# Antibody Fv substitutions against a grass TIGR01589 family protein

Target, a plant-specific domain TIGR01589 family protein from Poaceae: MALGDNSNPASYIHTVQHLIERCMTFGMSMEECMEALAKRADVQPVVTSTVWKELEKENKEFFDQYKQWMSEKRSATSNS

Starting Fv: VH: QVQLVESGGGVVQPGRSLRLSCAASGFTFSSYWMHWIRQSPGKGLEWVAIIDGLVDLEYYADSVKGRFTISRDNSKNTLYLQMNSLRAEDTAVYYCAKDRSLGRLGFSGMDVWGQGTTVTVSS VL: DIQMTQSPSTLSTSVGDRVTITCRASQSIVNLLAWYQQKPGKAPKLLIYKASSLQSGVPSRFSGSGSGTEFTLTISSLQPDDFATYYCQQLFIGYTFGQGTKLEIK

Here is the predicted structure of the unmutated complex.
């Protein structure tokens, strides 16, 4: 299953943003999201990383909490 | 008028399977992430699974991973939950629900729910 | 992961009262919280999303506030139609619901 390119690049980017947001709800890192969307949606990894970084700039408080949560969960999993 | 109608519930023995269906109307089904949520007296409301409308990315609660499969058929406006290896603790009313949001961080919950279908797992 | 605790479990009150229900998260969820109303035999109904935004068609006497770990749902002047069970839900990581607050006639 893949997203086709469409004639409206802004619509494509909004779709990629939407998919990234769902990946994040399930605790994925940027790299995991890049892999998942490349495999499942045929999204070029550079597009995913670019959109992710733009979201980060616009949503600093959310991303600060998200990164802290990931760091704590991954640290707890490693030590347990 | 947005509507979701679940079906396929029933009484089954542990270890058996059931398939739930959810018929959707009144909105562009393929544009929205869809959920299954269940409710029991002992556990209250419990999210079960989600699937997107474009590339069928799916995610599950830990309690059902490996046993339940969410799927959708956009040409029939229908959501499914295949429930295998059923256990007594799966006894609940099962709801399908439409995700409210179409983007932007700050996703907003489930704005339309069906009336539910009851699954009872007992000997 | 993220646990959601509602208080009180049951609230007895009268038509016209101001009602406040609280929801606490075990860690910060920013503002990614929804409130639902459920009446017996019916599915939940979305009232509030993103902690304070009112869902379309919900009366303005409902309001939500809070961020981080502490959130409130307020009904400014209770109407007979408002006697129900109320649930919060976090949407930051996963979709965890609170255990509910039942609002009863005094």
């Amino acid at each position: 299953m893949a997203l086709g390119d469409n004639s409206n690049p802004a619509s494509y980017i909004h779709t990629v943003q939407h998919l990234i947001e769902r990946c994040m709800t399930f605790g994925m890192s940027m790299e995991e999201c890049m892999e998942a969307l490349a495999k499942r949606a045929d999204v070029q990894p550079v597009v995913t990383s670019t959109v992710w970084k733009e979201l980060e700039k616009e949503n600093k408080e959310f991303f600060d909490q998200y990164k802290q949560w990931m760091s704590e969960k991954r640290s707890a999993t490693s030590n347990s | 008028q947005v509507q979701l109608v679940e079906s396929g519930g029933g009484v089954v023995q542990p270890g058996r399977s059931l398939r739930l269906s959810c018929a959707a109307s009144g909105f562009t089904f393929s544009s929205y992430w869809m959920h299954w949520i269940r409710q029991s007296p002992g556990k209250g409301l419990e999210w079960v699974a989600i699937i997107d409308g474009l590339v069928d990315l799916e995610y599950y609660a830990d309690s059902v991973k490996g046993r339940f499969t969410i799927s959708r058929d956009n040409s029939k406006n229908t959501l499914y939950l295949q429930m295998n290896s059923l256990r007594a603790e799966d006894t609940a009313v099962y709801y399908c629900a439409k995700d409210r949001s179409l983007g932007r961080l700050g996703f907003s919950g489930m704005d339309v729910w069906g009336q539910g279908t009851t699954v009872t797992v007992s000997s | 992961d993220i646990q959601m605790t509602q208080s009180p479990s049951t609230l007895s009150t009268s038509v016209g009262d101001r009602v406040t229900i609280t929801c606490r998260a075990s860690q910060s969820i920013v503002n990614l919280l929804a409130w639902y109303q459920q009446k017996p035999g019916k599915a939940p109904k979305l009232l509030i999303y993103k902690a304070s935004s009112l869902q379309s068609g919900v009366p303005s006497r409902f309001s939500g506030s809070g961020s981080g770990t502490e959130f409130t749902l307020t009904i400014s002047s209770l109407q007979p139609d408002d006697f129900a069970t109320y649930y919060c839900q976090q949407l930051f990581i996963g979709y965890t619901f609170g255990q509910g607050t039942k609002l009863e006639i005094k």

The site is mostly helical. In the starting design, the heavy chain covers H18, R22, F26 and R40 and reaches E21 and F62, while the light chain meets T25 and the largely aromatic patch of F62, Q65, Y66 and W69.

The prefixes H: and L: mark the heavy and light chains, each numbered sequentially, and unprefixed residues belong to the target. All structures and binding effects are computed, not measured. Each trial modifies the parent, the best design up to that point.

## Trial 1

The substitutions are Q to V at position L:27, which grazes W69, and G to H at position L:94, whose backbone hydrogen-bonds to that of T25. Predicted binding is essentially unchanged, and the parent stays.

L:V27 has no stable contact and L:H94 only brushes T25. New packing of H:D52 on R22 may offset the lost bond and some lost packing elsewhere.

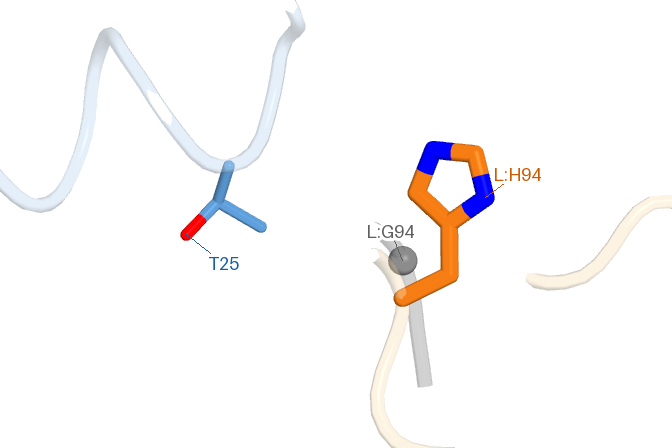
G to H at position L:94 beside T25, with the old side chain gray, the new one orange and target residues blue. Each close-up shows one of several predicted models, with close polar atoms joined by dashes; only those that persist from model to model count as bonds in the text.

## Trial 2

R to K at position H:104 is paired with S to G at position L:28. The arginine lightly touches Q17 and E21, and the serine Q65. The variant comes out ahead in the prediction and becomes the parent.

H:K104 packs on Q17 and forms a salt bridge with E58, while L:G28 still skims Q65. Lysine may place its charge better, although its effect is not isolated and these contacts later fade.

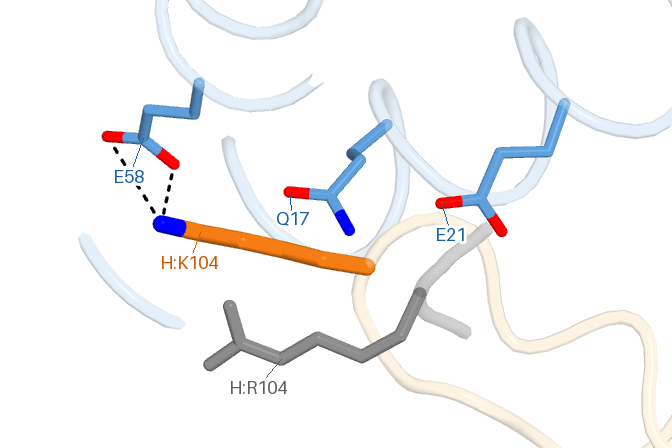
R to K at position H:104, with Q17, E21 and E58.

## Trial 3

This trial changes L to N at position H:54, in slight contact with T15, and L to Y at position L:91, in slight contact with T25. Predicted binding is improved, and both substitutions are carried forward.

H:N54 makes no lasting contact and L:Y91 remains marginal. Nearby, L:Y95 regains a hydrogen bond to R22, while H:W33 loses its packing on H18. The benefit may be indirect, as the new side chains' contacts do not explain it.

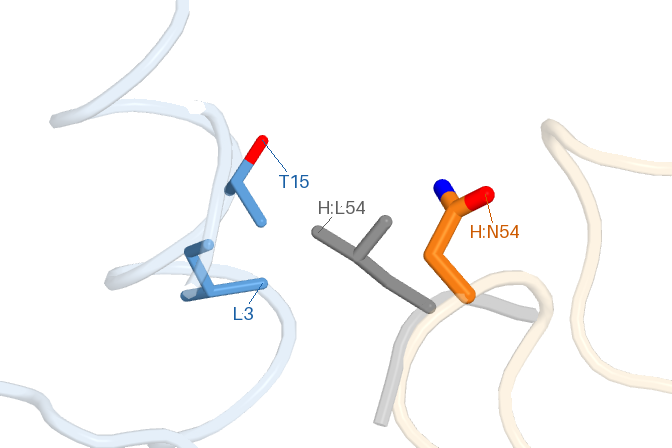
L to N at position H:54, with L3 and T15.

## Trial 4

CDR-H3 receives D to S at position H:99, which forms a salt bridge with R22, and S to G at position H:101, which grazes R22. By the model, the variant is less likely to bind, and it is dropped.

H:S99 loses contact, and H:G101 makes a backbone hydrogen bond to H18. R22 pairs with H:D52 instead and loses its bond to L:Y95. The original charge pair probably holds R22 in a more favorable arrangement.

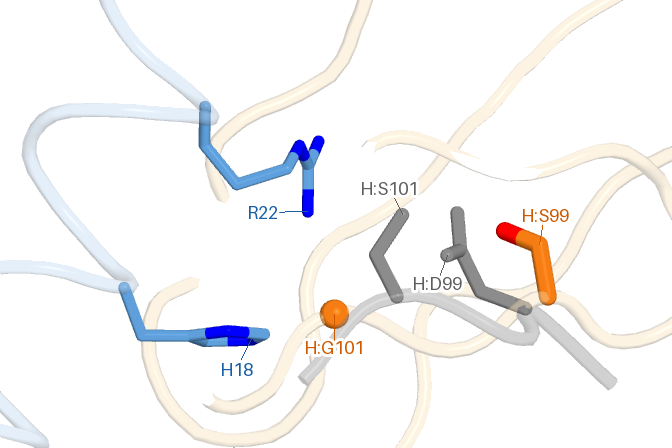
D to S at position H:99 and S to G at position H:101, with H18 and R22.

## Trial 5

I to V at position H:50 and Y to V at position H:59 replace residues packed on R22 and F26. They come with G to T at position H:103, backbone-bonded to H18, and F to I at position L:92, which lies against F62, Q65, Y66 and W69. The variant falls far behind in the prediction and is discarded.

No reliable pose emerges. Shrinking side chains over both F26 and the aromatic patch plausibly removes too much packing.

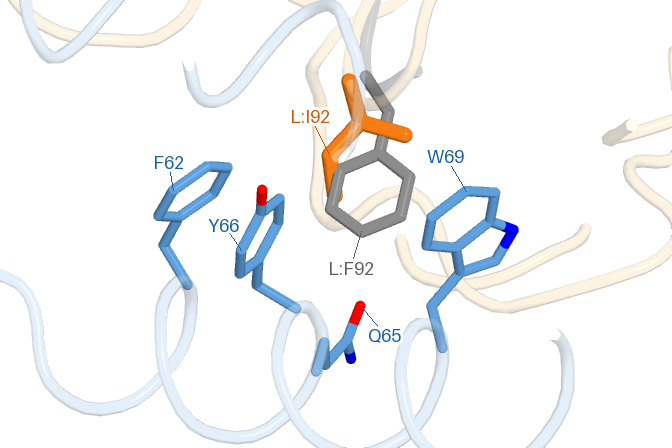
F to I at position L:92, with F62, Q65, Y66 and W69.

## Trial 6

CDR-L3 takes F to Q at position L:92, on the aromatic patch, and I to L at position L:93, which packs on Y66 and W69. Predicted binding is reduced, so the parent stands.

L:Q92 makes only glancing contacts, and L:L93 keeps W69 but trades Y66 for F26 and K73. A flexible polar amide is probably a poor replacement for a ring among aromatic residues.

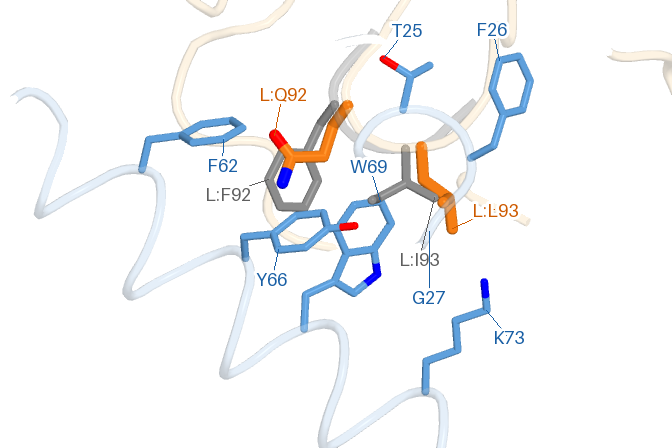
F to Q at position L:92 and I to L at position L:93, with F26, F62, Y66, W69 and K73.

## Trial 7

The substitutions are D to N at position H:99 (paired with R22), L to H at position H:102 (grazing H18), F to L at position H:107 (packed on E21) and G to Y at position L:28 (grazing Q65). The model finds this variant much less likely to bind, and it is set aside.

It cannot be placed with confidence. Losing the charge opposite R22 is a plausible cause, though the other substitutions may contribute.

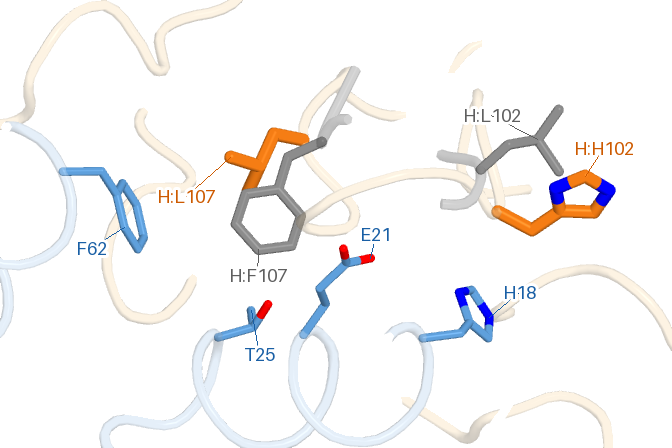
L to H at position H:102 and F to L at position H:107, with H18, E21, T25 and F62.

## Trial 8

CDR-H2 receives D to Q at position H:56 (backbone-bonded to R40), L to I at position H:57 (packed on R40) and Y to K at position H:59 (on R22 and F26). L to R at position H:105 replaces a residue that contacts E21, N59 and F62. Predicted binding stays about level, and the parent is retained.

H:Q56 keeps the backbone bond and adds packing on R40 and A41, perhaps compensating for the faint contacts of H:I57 and H:R105. H:K59 still packs on F26, presumably through its long aliphatic stem.

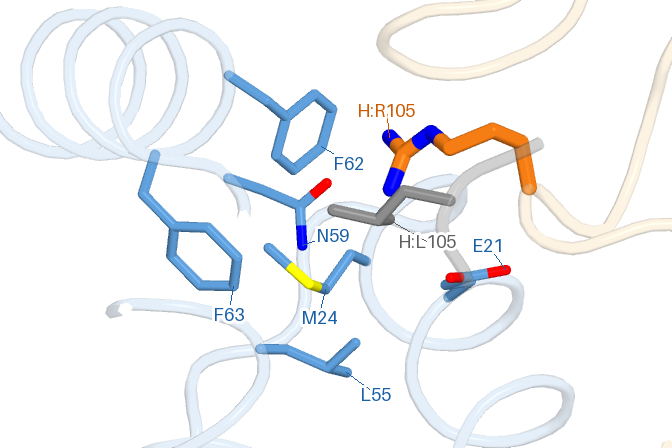
L to R at position H:105, with E21, L55, N59, F62 and F63.

## Trial 9

G to S at position L:28 restores the starting residue beside Q65, and I to D at position L:93 replaces a side chain resting on Y66 and W69. The pair comes out behind in the prediction and is not kept.

L:S28 still barely reaches Q65. L:D93 retains W69 and forms a salt bridge with K73, but loses Y66. The exposed charge pair probably does not repay the lost hydrophobic cover.

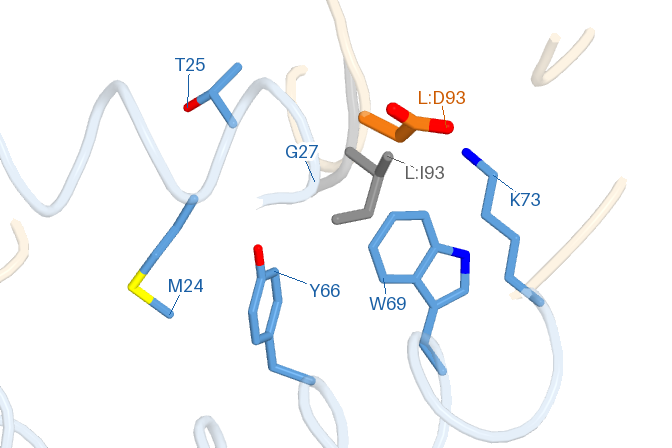
I to D at position L:93, with Y66, W69 and K73.

## Trial 10

L to T at position H:57 and Y to I at position H:59 alter residues packed on R40 and on R22 and F26, respectively. L to Q at position H:102 and K to R at position H:104 alter light contacts with H18 and with Q17, E21 and E58. Predicted binding is sharply reduced, and the parent remains.

The model finds no dependable pose. Shorter, branched side chains in CDR-H2 may leave the F26 region poorly covered, but no single cause can be assigned.

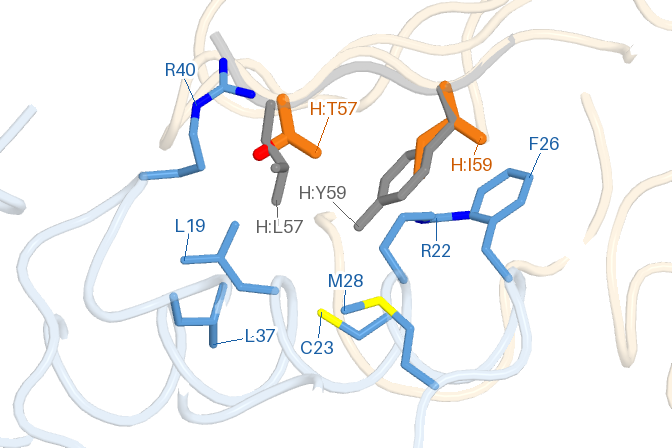
L to T at position H:57 and Y to I at position H:59, laid onto the parent's pose, with R22, F26, M28 and R40.

## Trial 11

V to I at position H:55, packed on L3 and A41, accompanies F to L at position H:107, packed on E21. The prediction shows little difference, so neither is adopted here.

H:I55 contacts M1, L19 and A41, while H:L107 loses touch with the target. Gains and losses may cancel, as the salt bridge from H:E58 to R40 also disappears.

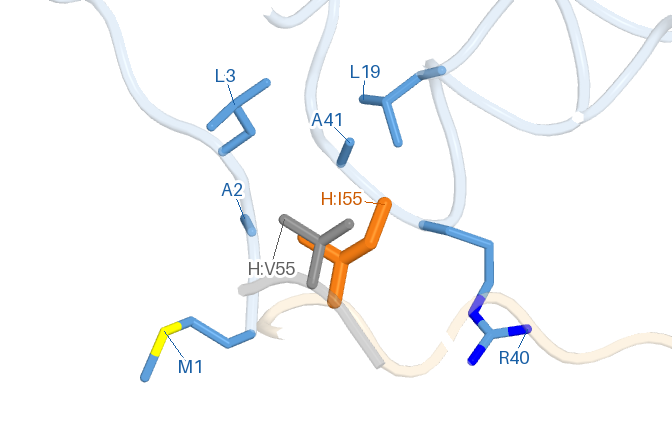
V to I at position H:55, with M1, L3, L19 and A41.

## Trial 12

V to I at position H:55 returns, with E to T at position H:58, F to V at position H:107 and G to A at position H:109. The old residues respectively pack on L3 and A41, pair with R40, pack on E21 and make no stable contact. This variant is more likely to bind, by the model, and becomes the parent.

H:I55 adds L19 while keeping L3 and A41, which suits a larger hydrophobic side chain. H:V107 skims E21, R22 and T25, and H:T58 and H:A109 have no lasting contacts. Since isoleucine brought no net gain in trial 11, the credit belongs to the combination.

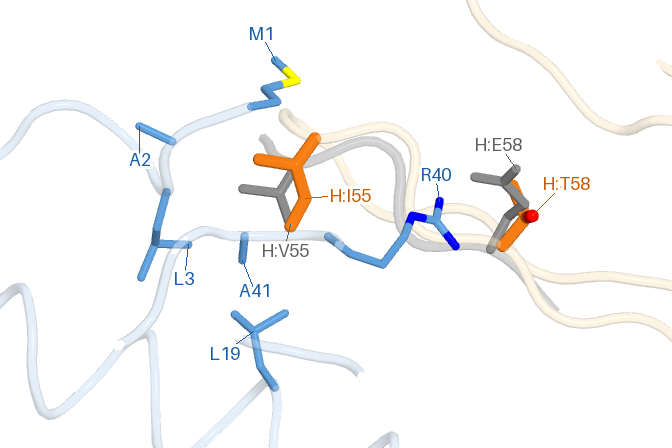
V to I at position H:55 and E to T at position H:58, with L3, L19, R40 and A41.

## Trial 13

The substitutions are G to N at position H:106, which grazes E21, and G to I at position L:28, which grazes Q65. The variant lands far behind in the prediction and is dropped.

H:N106 makes no stable contact and L:I28 stays marginal. The contacts do not explain so large a loss; one or both loops may need glycine's backbone freedom.

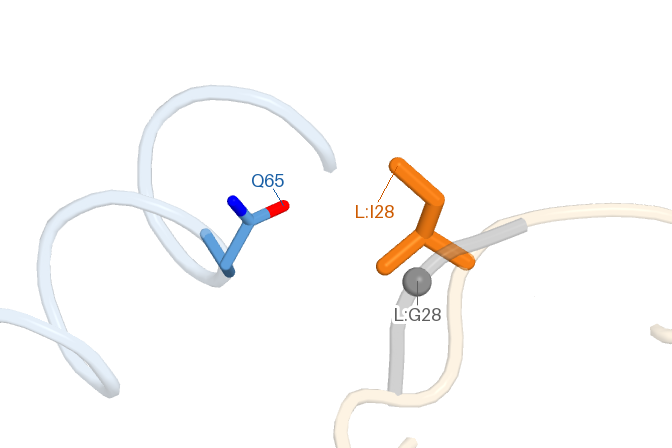
G to I at position L:28, with Q65.

## Trial 14

D to H at position H:99 replaces the partner of R22, and F to V at position L:92 replaces the ring against F62, Q65 and Y66. Predicted binding is greatly reduced, leaving the parent in place.

No trustworthy pose is obtained. The likely reason is the simultaneous loss of a charge pair and aromatic packing.

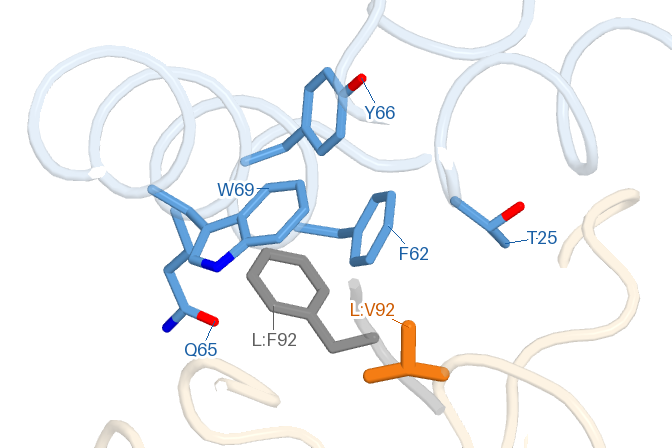
F to V at position L:92, with F62, Q65, Y66 and W69.

## Trial 15

This trial combines Y to A at position H:59, packed on F26 and M28, with I to A at position L:93, packed on Y66 and W69. By the model, binding is much less likely, and the variant is discarded.

The alanines keep F26 and W69 but lose M28 and Y66, and H:W47 also leaves F26. Methyl groups are probably too small to cover these surfaces.

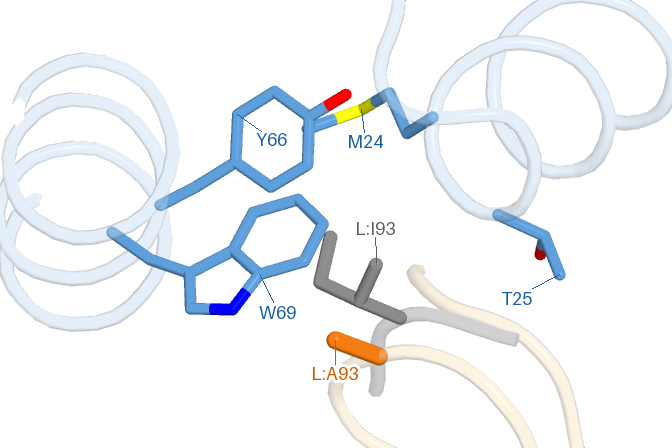
I to A at position L:93, with Y66 and W69.

## Trial 16

I to V at position H:50 (on R22 and F26) and Y to M at position H:59 (on F26 and M28) join S to I at position H:108 (grazing R22) and Y to D at position L:91 (grazing T25). The variant comes out far behind in the prediction and is not kept.

The pose shifts. H:V50 and H:M59 retain only F26, H:I108 brushes T25, and L:D91 loses contact. Looser packing around F26 and a new charge near the interface could both contribute.

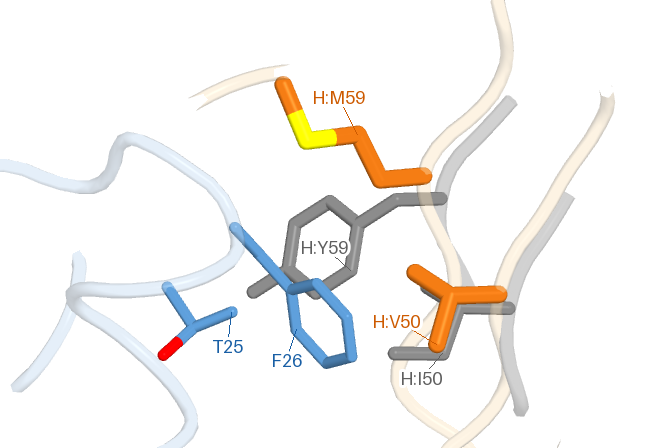
I to V at position H:50 and Y to M at position H:59, with T25 and F26, the parent being laid onto the new pose.

## Final design and what the predictions favor

The best design is that of trial 12, which also carries the substitutions of trials 2 and 3. Its predicted binding is greatly improved over the start, and its interface is modelled with confidence.

Final Fv: VH: QVQLVESGGGVVQPGRSLRLSCAASGFTFSSYWMHWIRQSPGKGLEWVAIIDGNIDLTYYADSVKGRFTISRDNSKNTLYLQMNSLRAEDTAVYYCAKDRSLGKLGVSAMDVWGQGTTVTVSS VL: DIQMTQSPSTLSTSVGDRVTITCRASQGIVNLLAWYQQKPGKAPKLLIYKASSLQSGVPSRFSGSGSGTEFTLTISSLQPDDFATYYCQQYFIGYTFGQGTKLEIK

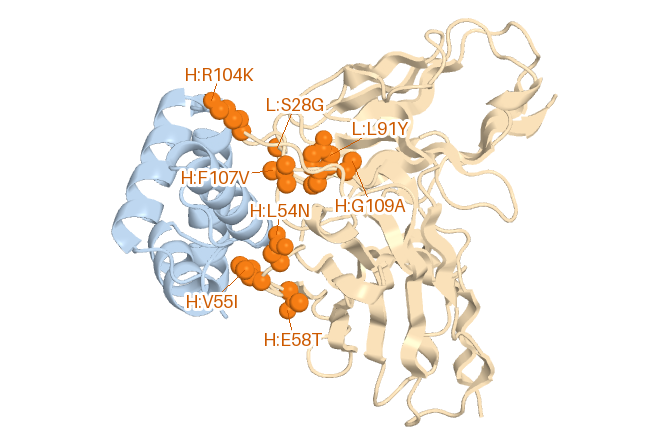
The final complex, with the target pale blue, the binder pale orange and side chains that differ from the start as orange spheres.

Because substitutions were always combined, preferences at single positions are inferences. The predictions favor an acidic residue at H:99 facing R22, an aromatic ring at L:92 against F62, Q65 and Y66, and isoleucine at L:93 over Y66 and W69. Every variant altering one of these falls behind.

Around R22 and F26, they favor substantial nonpolar surface from H:W33, H:W47, H:I50, H:Y59 and L:Y95, although lysine at H:59 is tolerated in one combination. Hydrophobic H:I55 suits L3, L19 and A41. H:L105 packs among L55, F62 and F63, yet appears replaceable. Backbone hydrogen bonds to E21, T25 and R40 complete the interface.

The predictions argue against removing the charge at H:99, shrinking the side chains over F26 or the aromatic patch, and trading hydrophobic packing for a peripheral salt bridge. They also suggest caution in replacing the glycines at H:106 and L:28.